# Mutating a nanobody against a RICIN domain-containing protein

The target, a RICIN domain-containing protein from Actinomycetes (possibly a single domain): MAAGVLVYSHASGGRCVDIVGDKGKDGSPLEIWDCNGHNWQKWDFRSDGTARSMGLCMDIAWASTENGAVIQLAKCNGGWAQKFKVNSSHDLVNTAIGKCVDVKDTGTANGTRLQLWTCNGQDNQKWSKR

The starting nanobody, numbered sequentially along its chain: QVQLVESGGGSVQAGGSLRLSCAASGSTFSDYVFGWYRQAPGKQRELVAAINIYGRTKYADFVKGRFTISRDNAKNTVYLQMNSLKPEDTAVYYCKAILVFGVTPDGPGIYWGQGTQVTVSS

Modelled complex:
């Protein structure tokens, strides 16, 4: 089975979705970081709608629906807050609520955190798989 | 699909304590993330504390260890124990529930209680 794909930002620098702390720990925030191909940057987009890394799921913290909610790694639980896809418009979207994974404050630097935000078409909300 | 009723509010002197309760009726209490929010006159509603389906908690920075959220799945009740109360804690406190599993045609199930007033005197 493939080890997963890198998910890179269309914003300047082309950085990858990365797990803060580089370990598969429940509750770890997600960030952008220089693409390095390590397991904590590899995501398996499953047919059940989850995006998984290191055996855990991409998750909207606390099942929040609000702009600014933390995007994190969490134990897979089957809930709607863990349903994500990259659509044909390059949005990384939570499919239950139609909001986008957003690089906070339009930042491009290593360590910039990811958040949930109303989809607005800006490059800090655009992603591709490689 | 869940109804939430807050209680336990009232007036107290600064430094005092109150325990708020949020009784949930309807389906499957254990499938909800709960939160306590507050709104003072002229201010926006703000998160105070949240508790997830596994019992993990988080708190707003202003809480500074003074409040504790908990849930009792046997009694279908969420609590907010508030200690060392300050006048700036005066607000209407609301219970919020978010259903984790499944969605309605209008999106995730989100439910609010009616609120309970907390007043802290100097």
């Amino acid at each position: 089975m493939a080890a997963g794909v890198l998910v890179y930002s269309h914003a300047s620098g082309g950085r990858c979705v990365d797990i803060v702390g580089d370990k598969g720990k429940d509750g770890s925030p997600l960030e952008i970081w220089d693409c390095n191909g390590h397991n904590w940057q590899k995501w398996d987009f499953r047919s059940d709608g989850t995006a998984r890394s290191m055996g855990l799921c991409m998750d909207i913290a606390w099942a929040s629906t609000e702009n600014g909610a933390v995007i994190q790694l969490a134990k897979c639980n089957g809930g709607w807050a863990q349903k994500f896809k990259v659509n044909s418009s390059h949005d990384l979207v939570n499919t239950a609520i139609g909001k986008c994974v957003d690089v906070k404050d339009t930042g491009t630097a290593n360590g910039t955190r990811l958040q949930l935000w109303t989809c607005n078409g800006q490059d800090n909300q655009k992603w591709s798989k490689r | 699909q869940v109804q939430l009723v807050e209680s336990g509010g009232g007036s107290v002197q600064a430094g005092g304590s109150l325990r708020l309760s949020c009784a949930a009726s309807g389906s499957t209490f254990s499938d909800y993330v709960f939160g306590w929010y507050r709104q003072a006159p002229g201010k926006q509603r703000e998160l105070v504390a949240a508790i997830n389906i596994y019992g993990r908690t988080k708190y707003a920075d202003f809480v500074k260890g003074r409040f504790t959220i908990s849930r009792d799945n046997a009694k279908n009740t969420v609590y907010l124990q508030m200690n060392s109360l300050k006048p700036e804690d005066t607000a209407v406190y609301y219970c919020k529930a978010i259903l984790v599993f499944g969605v309605t045609p209008d999106g995730p199930g989100i439910y609010w209680g009616q609120g309970t007033q907390v007043t802290v005197s100097s």

All structures and binding changes here are computed predictions, not laboratory measurements.

Round 1. With Val103Tyr in CDR3, predicted affinity decreases sharply. The nanobody's valine packs against target Trp80, whereas the tyrosine finds no stable contact. The larger ring may not fit where the compact side chain sits.

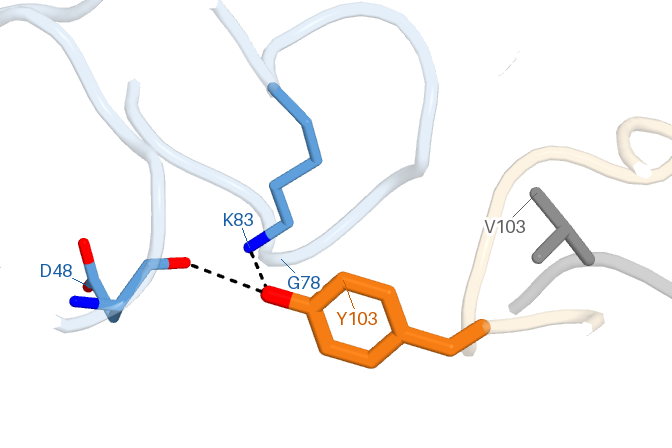
Val103Tyr, with the old binder laid onto the new pose, showing the old side chain in gray, the new in orange and target Asp48, Gly78 and Lys83 in blue. Here and below, any dashes link polar atoms that lie close in one sampled model; a bond that most other predictions lack is treated as absent in the text.

Round 2. Thr57Tyr + Ile98Trp + Leu99Trp + Val100Ser ranks far worse than the parent sequence. In the parent, CDR2 residue Thr57 grazes target Trp62, while in CDR3 Ile98 rests on target Ala63, and Leu99 and Val100 hydrogen-bond through their backbones to target Trp80. The variant cannot be placed reliably. Adjacent tryptophans could crowd this stretch, but no single mutation can be blamed.

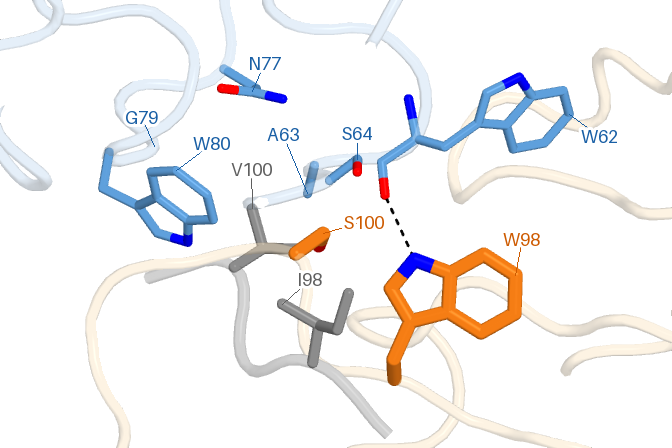
Val100Ser and Ile98Trp, with target Trp62, Ala63 and Trp80 among the residues drawn.

Round 3. The modelled interaction gets much weaker with Asn52Trp. This CDR2 asparagine only brushes target Trp62, yet replacing it leaves the binding orientation uncertain. There is perhaps too little room for an indole ring.

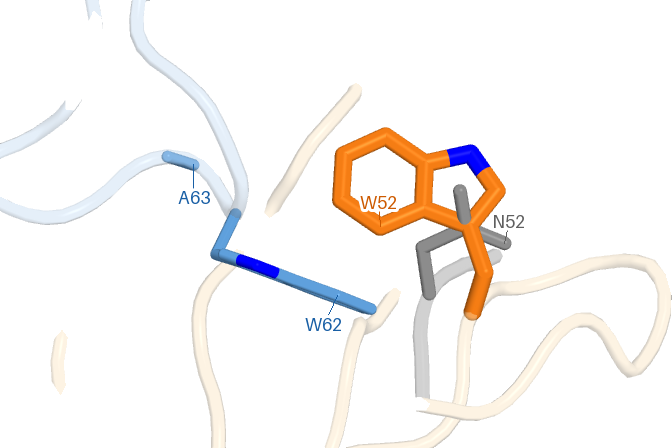
Asn52Trp with target Trp62 and Ala63.

Round 4. Arg56Leu + Lys58Met + Leu99Val + Pro108Trp brings a large decrease in predicted affinity. The parent's Arg56 forms a salt bridge with target Asp26, Lys58 lies against target Trp62, Leu99 bonds to target Trp80, and CDR3 residue Pro108 packs on target Trp80 and Ile97. With all these positions altered, no dependable complex emerges and their effects cannot be separated.

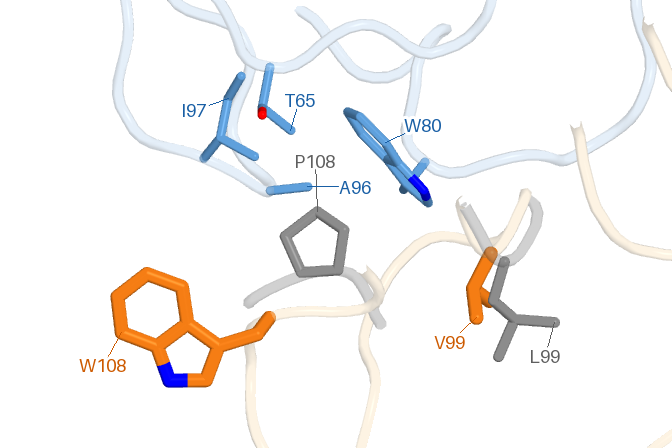
Pro108Trp and Leu99Val, laid onto the earlier design's pose, with target Thr65, Trp80, Ala96 and Ile97.

Round 5. Arg56Asp in CDR2 ranks better and becomes the parent sequence. The salt bridge to target Asp26 disappears, and the aspartate merely skims target Trp62. The contacts do not explain the gain, but a modelled salt bridge is evidently not always worth keeping.

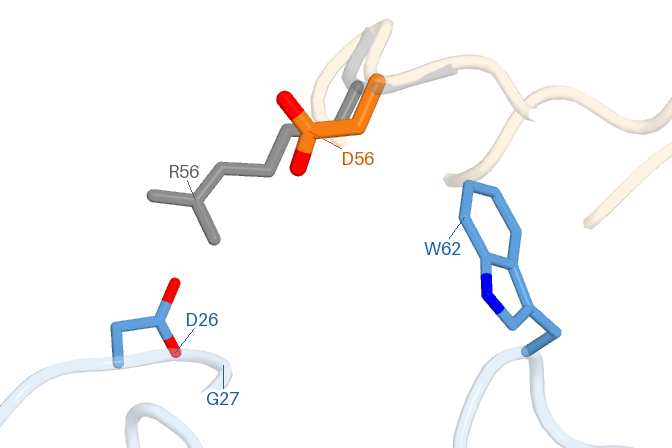
Arg56Asp with target Asp26, Gly27 and Trp62.

Round 6. At the same position, Asp56Ser weakens the modelled interaction, so aspartate stays. Both residues make only slight contact with target Trp62. The preference may involve charge or loop conformation, since simply having a short polar side chain does not reproduce it.

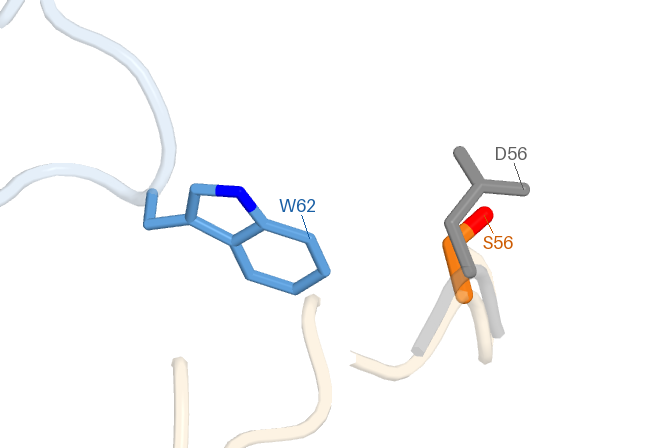
Asp56Ser with target Trp62.

Round 7. Predicted affinity increases with Leu99Asn, which is carried forward. Position 99 retains its backbone hydrogen bond to target Trp80, and the neighbouring Val100 gains a further one to the same residue. The asparagine probably acts indirectly, by helping the CDR3 main chain line up with the target.

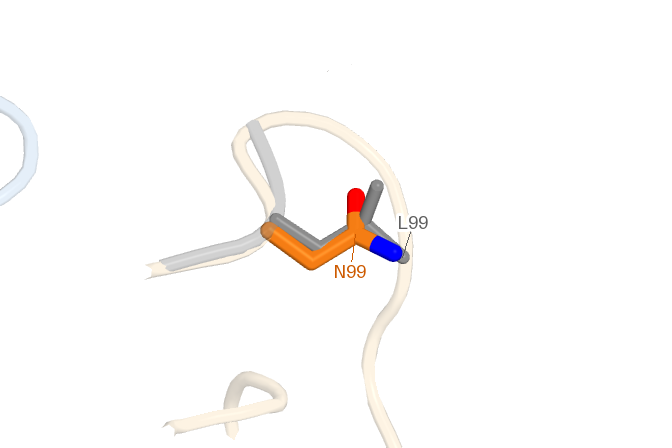
Leu99Asn, with no target residue near enough to be drawn.

Round 8. Ile51Asp + Tyr54Phe + Asn99Val + Ile110Val ranks far below the parent sequence. Nanobody positions 51 and 110 keep their glancing contacts with target Trp62 and Thr65, respectively. In CDR2, Tyr54 packs on target Lys75, but Phe54 only grazes target Asn77. Val99 still bonds to target Trp80, while Val100 loses its newly gained hydrogen bond. That fits a role for Asn99, although any of the mutations could contribute.

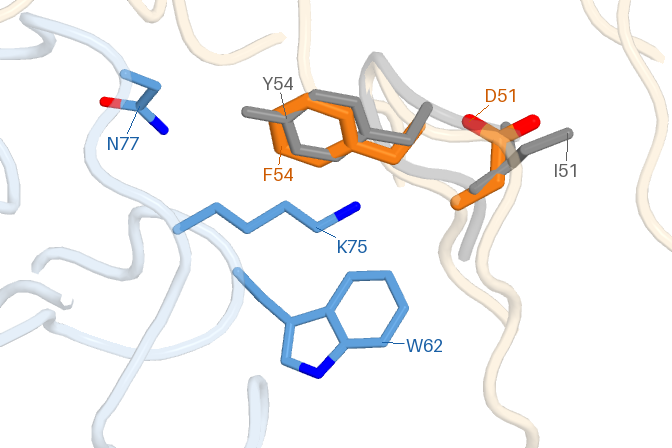
Tyr54Phe and Ile51Asp with target Trp62, Lys75 and Asn77.

Round 9. Under Tyr32Asn + Asn52Asp + Tyr54Phe + Phe101Leu, the modelled interaction gets much weaker. CDR1 position 32 has no lasting contact before or after, and position 52 stays against target Trp62. Phe54 packs on target Lys75 and Asn77, and the nanobody's Ile53 also reaches the latter. However, Leu101 in CDR3 only brushes target Gly78 and Gly79, where phenylalanine packs, and the nanobody's Asp56 now lies near target Asp26. Looser packing and repulsion between like charges may outweigh the added contacts.

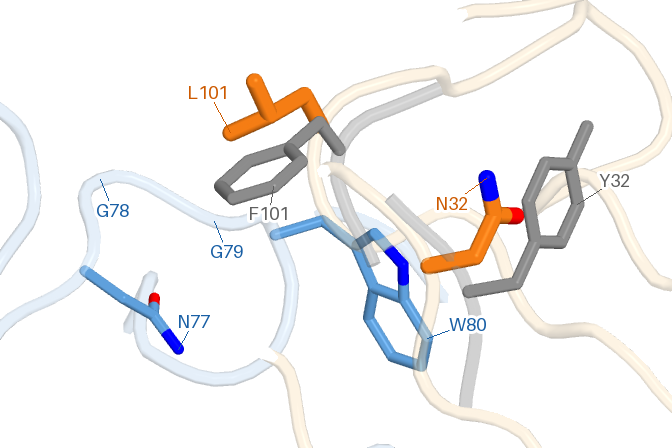
Phe101Leu and Tyr32Asn with target Asn77, Gly78, Gly79 and Trp80.

Round 10. Ala50Leu + Gly102Asp + Gly109Arg + Ile110Leu increases predicted affinity and gives the new parent sequence. CDR2 position 50 still packs on target Trp62, now with a larger hydrophobic side chain that could cover more of the ring. In CDR3, positions 102 and 110 remain in light contact with target Trp80 and Thr65, respectively, and 109 still has no steady partner. The nanobody's Ile98 shifts from target Ala63 to Trp80. Improved packing on the tryptophans is plausible, but the credit belongs to the set.

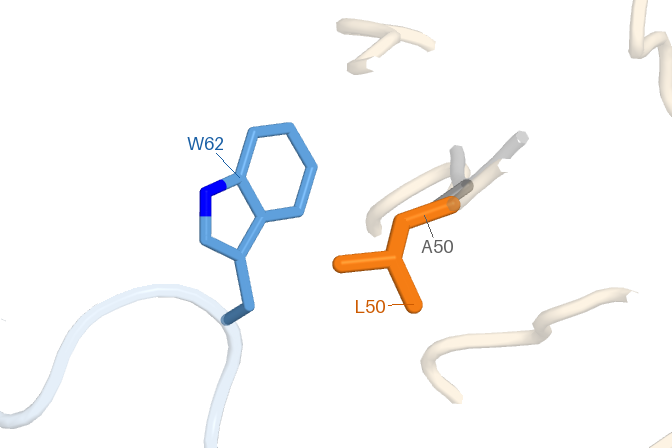
Ala50Leu with target Trp62.

Round 11. A far worse ranking follows Asn52Met + Tyr54Asn + Asn99Lys + Val103Trp. In the parent, Asn52 packs on target Trp62 and Asn99 bonds to target Trp80, while Tyr54 and Val103 lightly touch target Asn77 and Ala96, respectively. The variant has no trustworthy placement. Added bulk at 52 and 103 echoes rounds 3 and 1, though neither is isolated here.

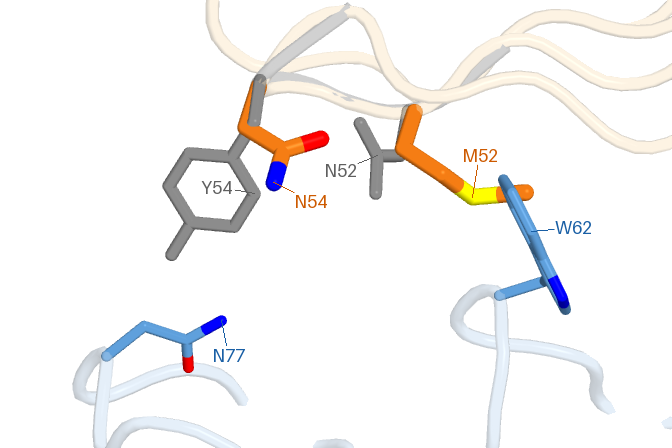
Asn52Met and Tyr54Asn, laid onto the earlier design's pose, with target Trp62 and Asn77.

Round 12. Phe101Ile decreases predicted affinity. The phenylalanine lies on target Gly78 and Gly79, whereas isoleucine makes only marginal contact with target Asn77, Gly79 and Trp80. The nanobody's Val103 gains packing on target Ala96, but Val100 loses a hydrogen bond to target Trp80. Glycines leave the backbone exposed, and a flat ring probably covers it better than branched isoleucine or leucine.

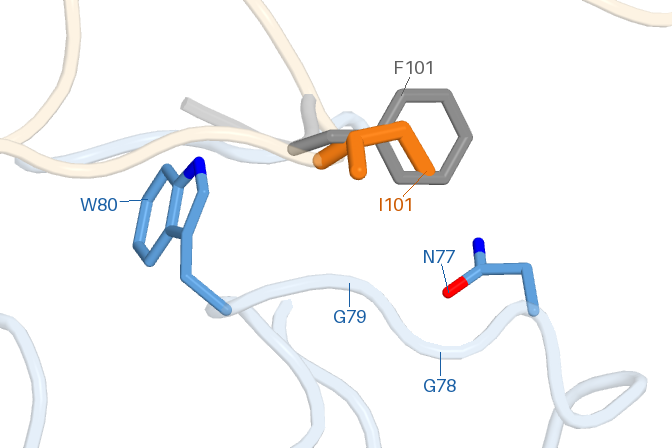
Phe101Ile with target Asn77, Gly78, Gly79 and Trp80.

Round 13. Gly107Arg in CDR3 makes the modelled interaction much weaker. The glycine just reaches target Ala96, and the arginine has no consistent contact. Nanobody residues Tyr54 and Ile98 pick up packing on target Lys75 and Ala63, respectively, while Pro108 loses the contact it has with target Thr65 in the parent. This rearrangement suggests that the loop relies on glycine's small size or flexibility.

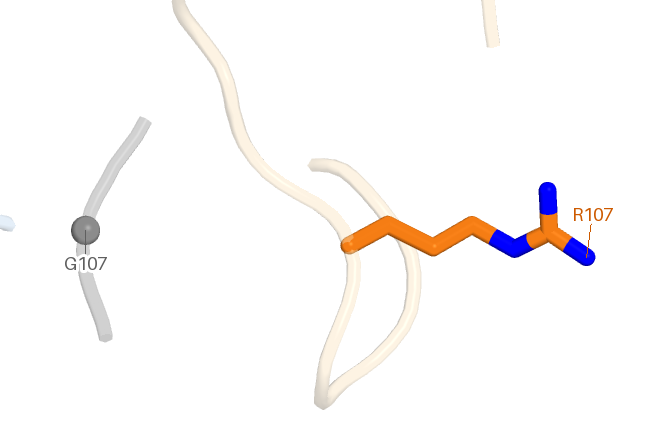
Gly107Arg, with the old binder laid onto the new pose and no target residue close enough to draw.

Round 14. Predicted affinity decreases steeply for Val33Tyr + Asn52Lys + Gly107Ser + Pro108Val. The parent's Val33, in CDR1, skims target Trp62 and Ala63, and Asn52 packs on the same tryptophan. Gly107 borders target Ala96, and Pro108 fits against target Thr65, Trp80 and Ile97. The variant's orientation is unresolved, so crowding near the target's Trp62 and a reshaped CDR3 remain only possible causes.

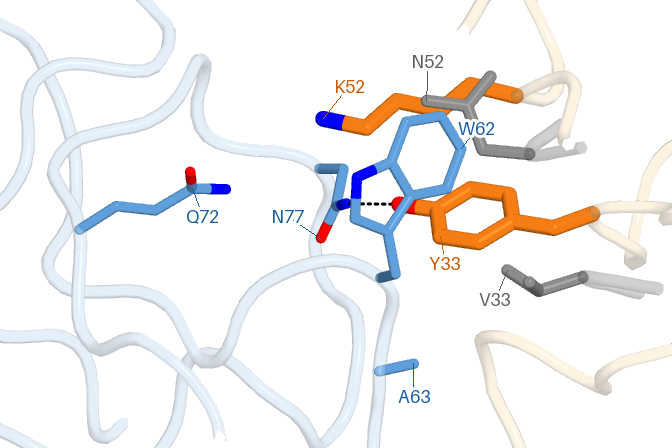
Val33Tyr and Asn52Lys with target Trp62, Ala63, Gln72 and Asn77.

Round 15. Lys58Val in CDR2 ranks far worse than the parent sequence. Both side chains pack on target Trp62, but the nanobody's Pro108 loses contact with target Thr65. Lysine can lay its long chain across an aromatic ring and bring a positive charge to its face. Valine can do neither, which may let the nanobody shift.

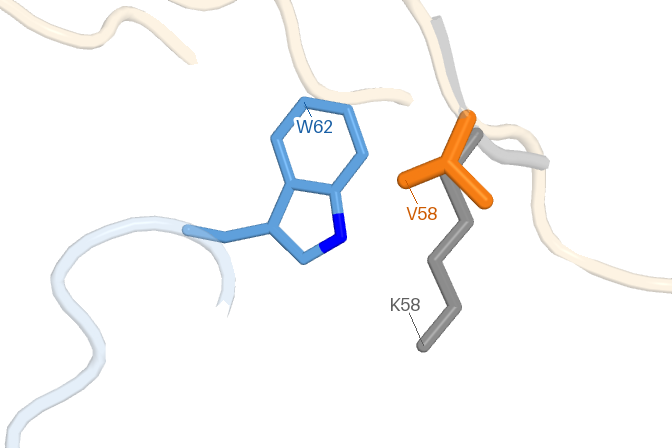
Lys58Val with target Trp62.

The best design is the one from round 10, carrying Ala50Leu + Arg56Asp + Leu99Asn + Gly102Asp + Gly109Arg + Ile110Leu. It ranks far better than the start, and its interface is predicted with confidence.

Final sequence: QVQLVESGGGSVQAGGSLRLSCAASGSTFSDYVFGWYRQAPGKQRELVALINIYGDTKYADFVKGRFTISRDNAKNTVYLQMNSLKPEDTAVYYCKAINVFDVTPDGPRLYWGQGTQVTVSS

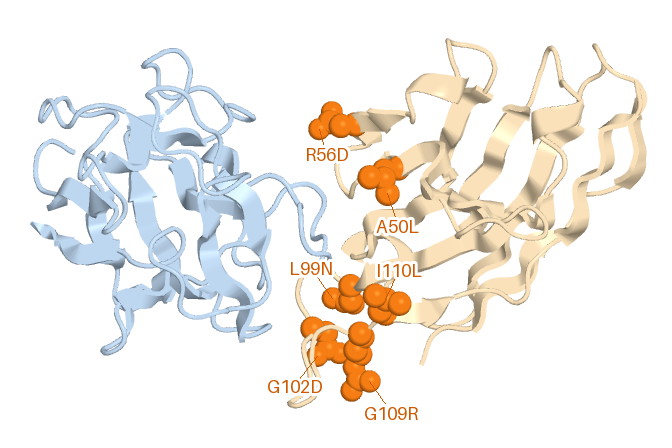
The whole final complex, with the target pale blue, the nanobody pale orange and side chains that differ from the start as orange spheres.

The predictions favor a binder that engages the target's loop tryptophans, Trp62 and Trp80. CDR2 surrounds target Trp62 with hydrophobic Leu50, small polar Asn52 and long, positively charged Lys58. CDR3 holds target Trp80 through packing by Ile98 and backbone hydrogen bonds from Asn99 and Val100. The flat ring of Phe101 covers target Gly78 and Gly79, and Pro108 nests against target Thr65, Trp80 and Ile97. At nanobody position 56, aspartate is preferred to arginine or serine, for reasons the contacts leave open.

On the nanobody, the predictions argue against large aromatic residues at 52 or 103, a branched aliphatic residue at 101, valine at 58 and arginine in place of Gly107. They also discourage replacing several contact residues at once, which often leaves the complex without a well-defined arrangement.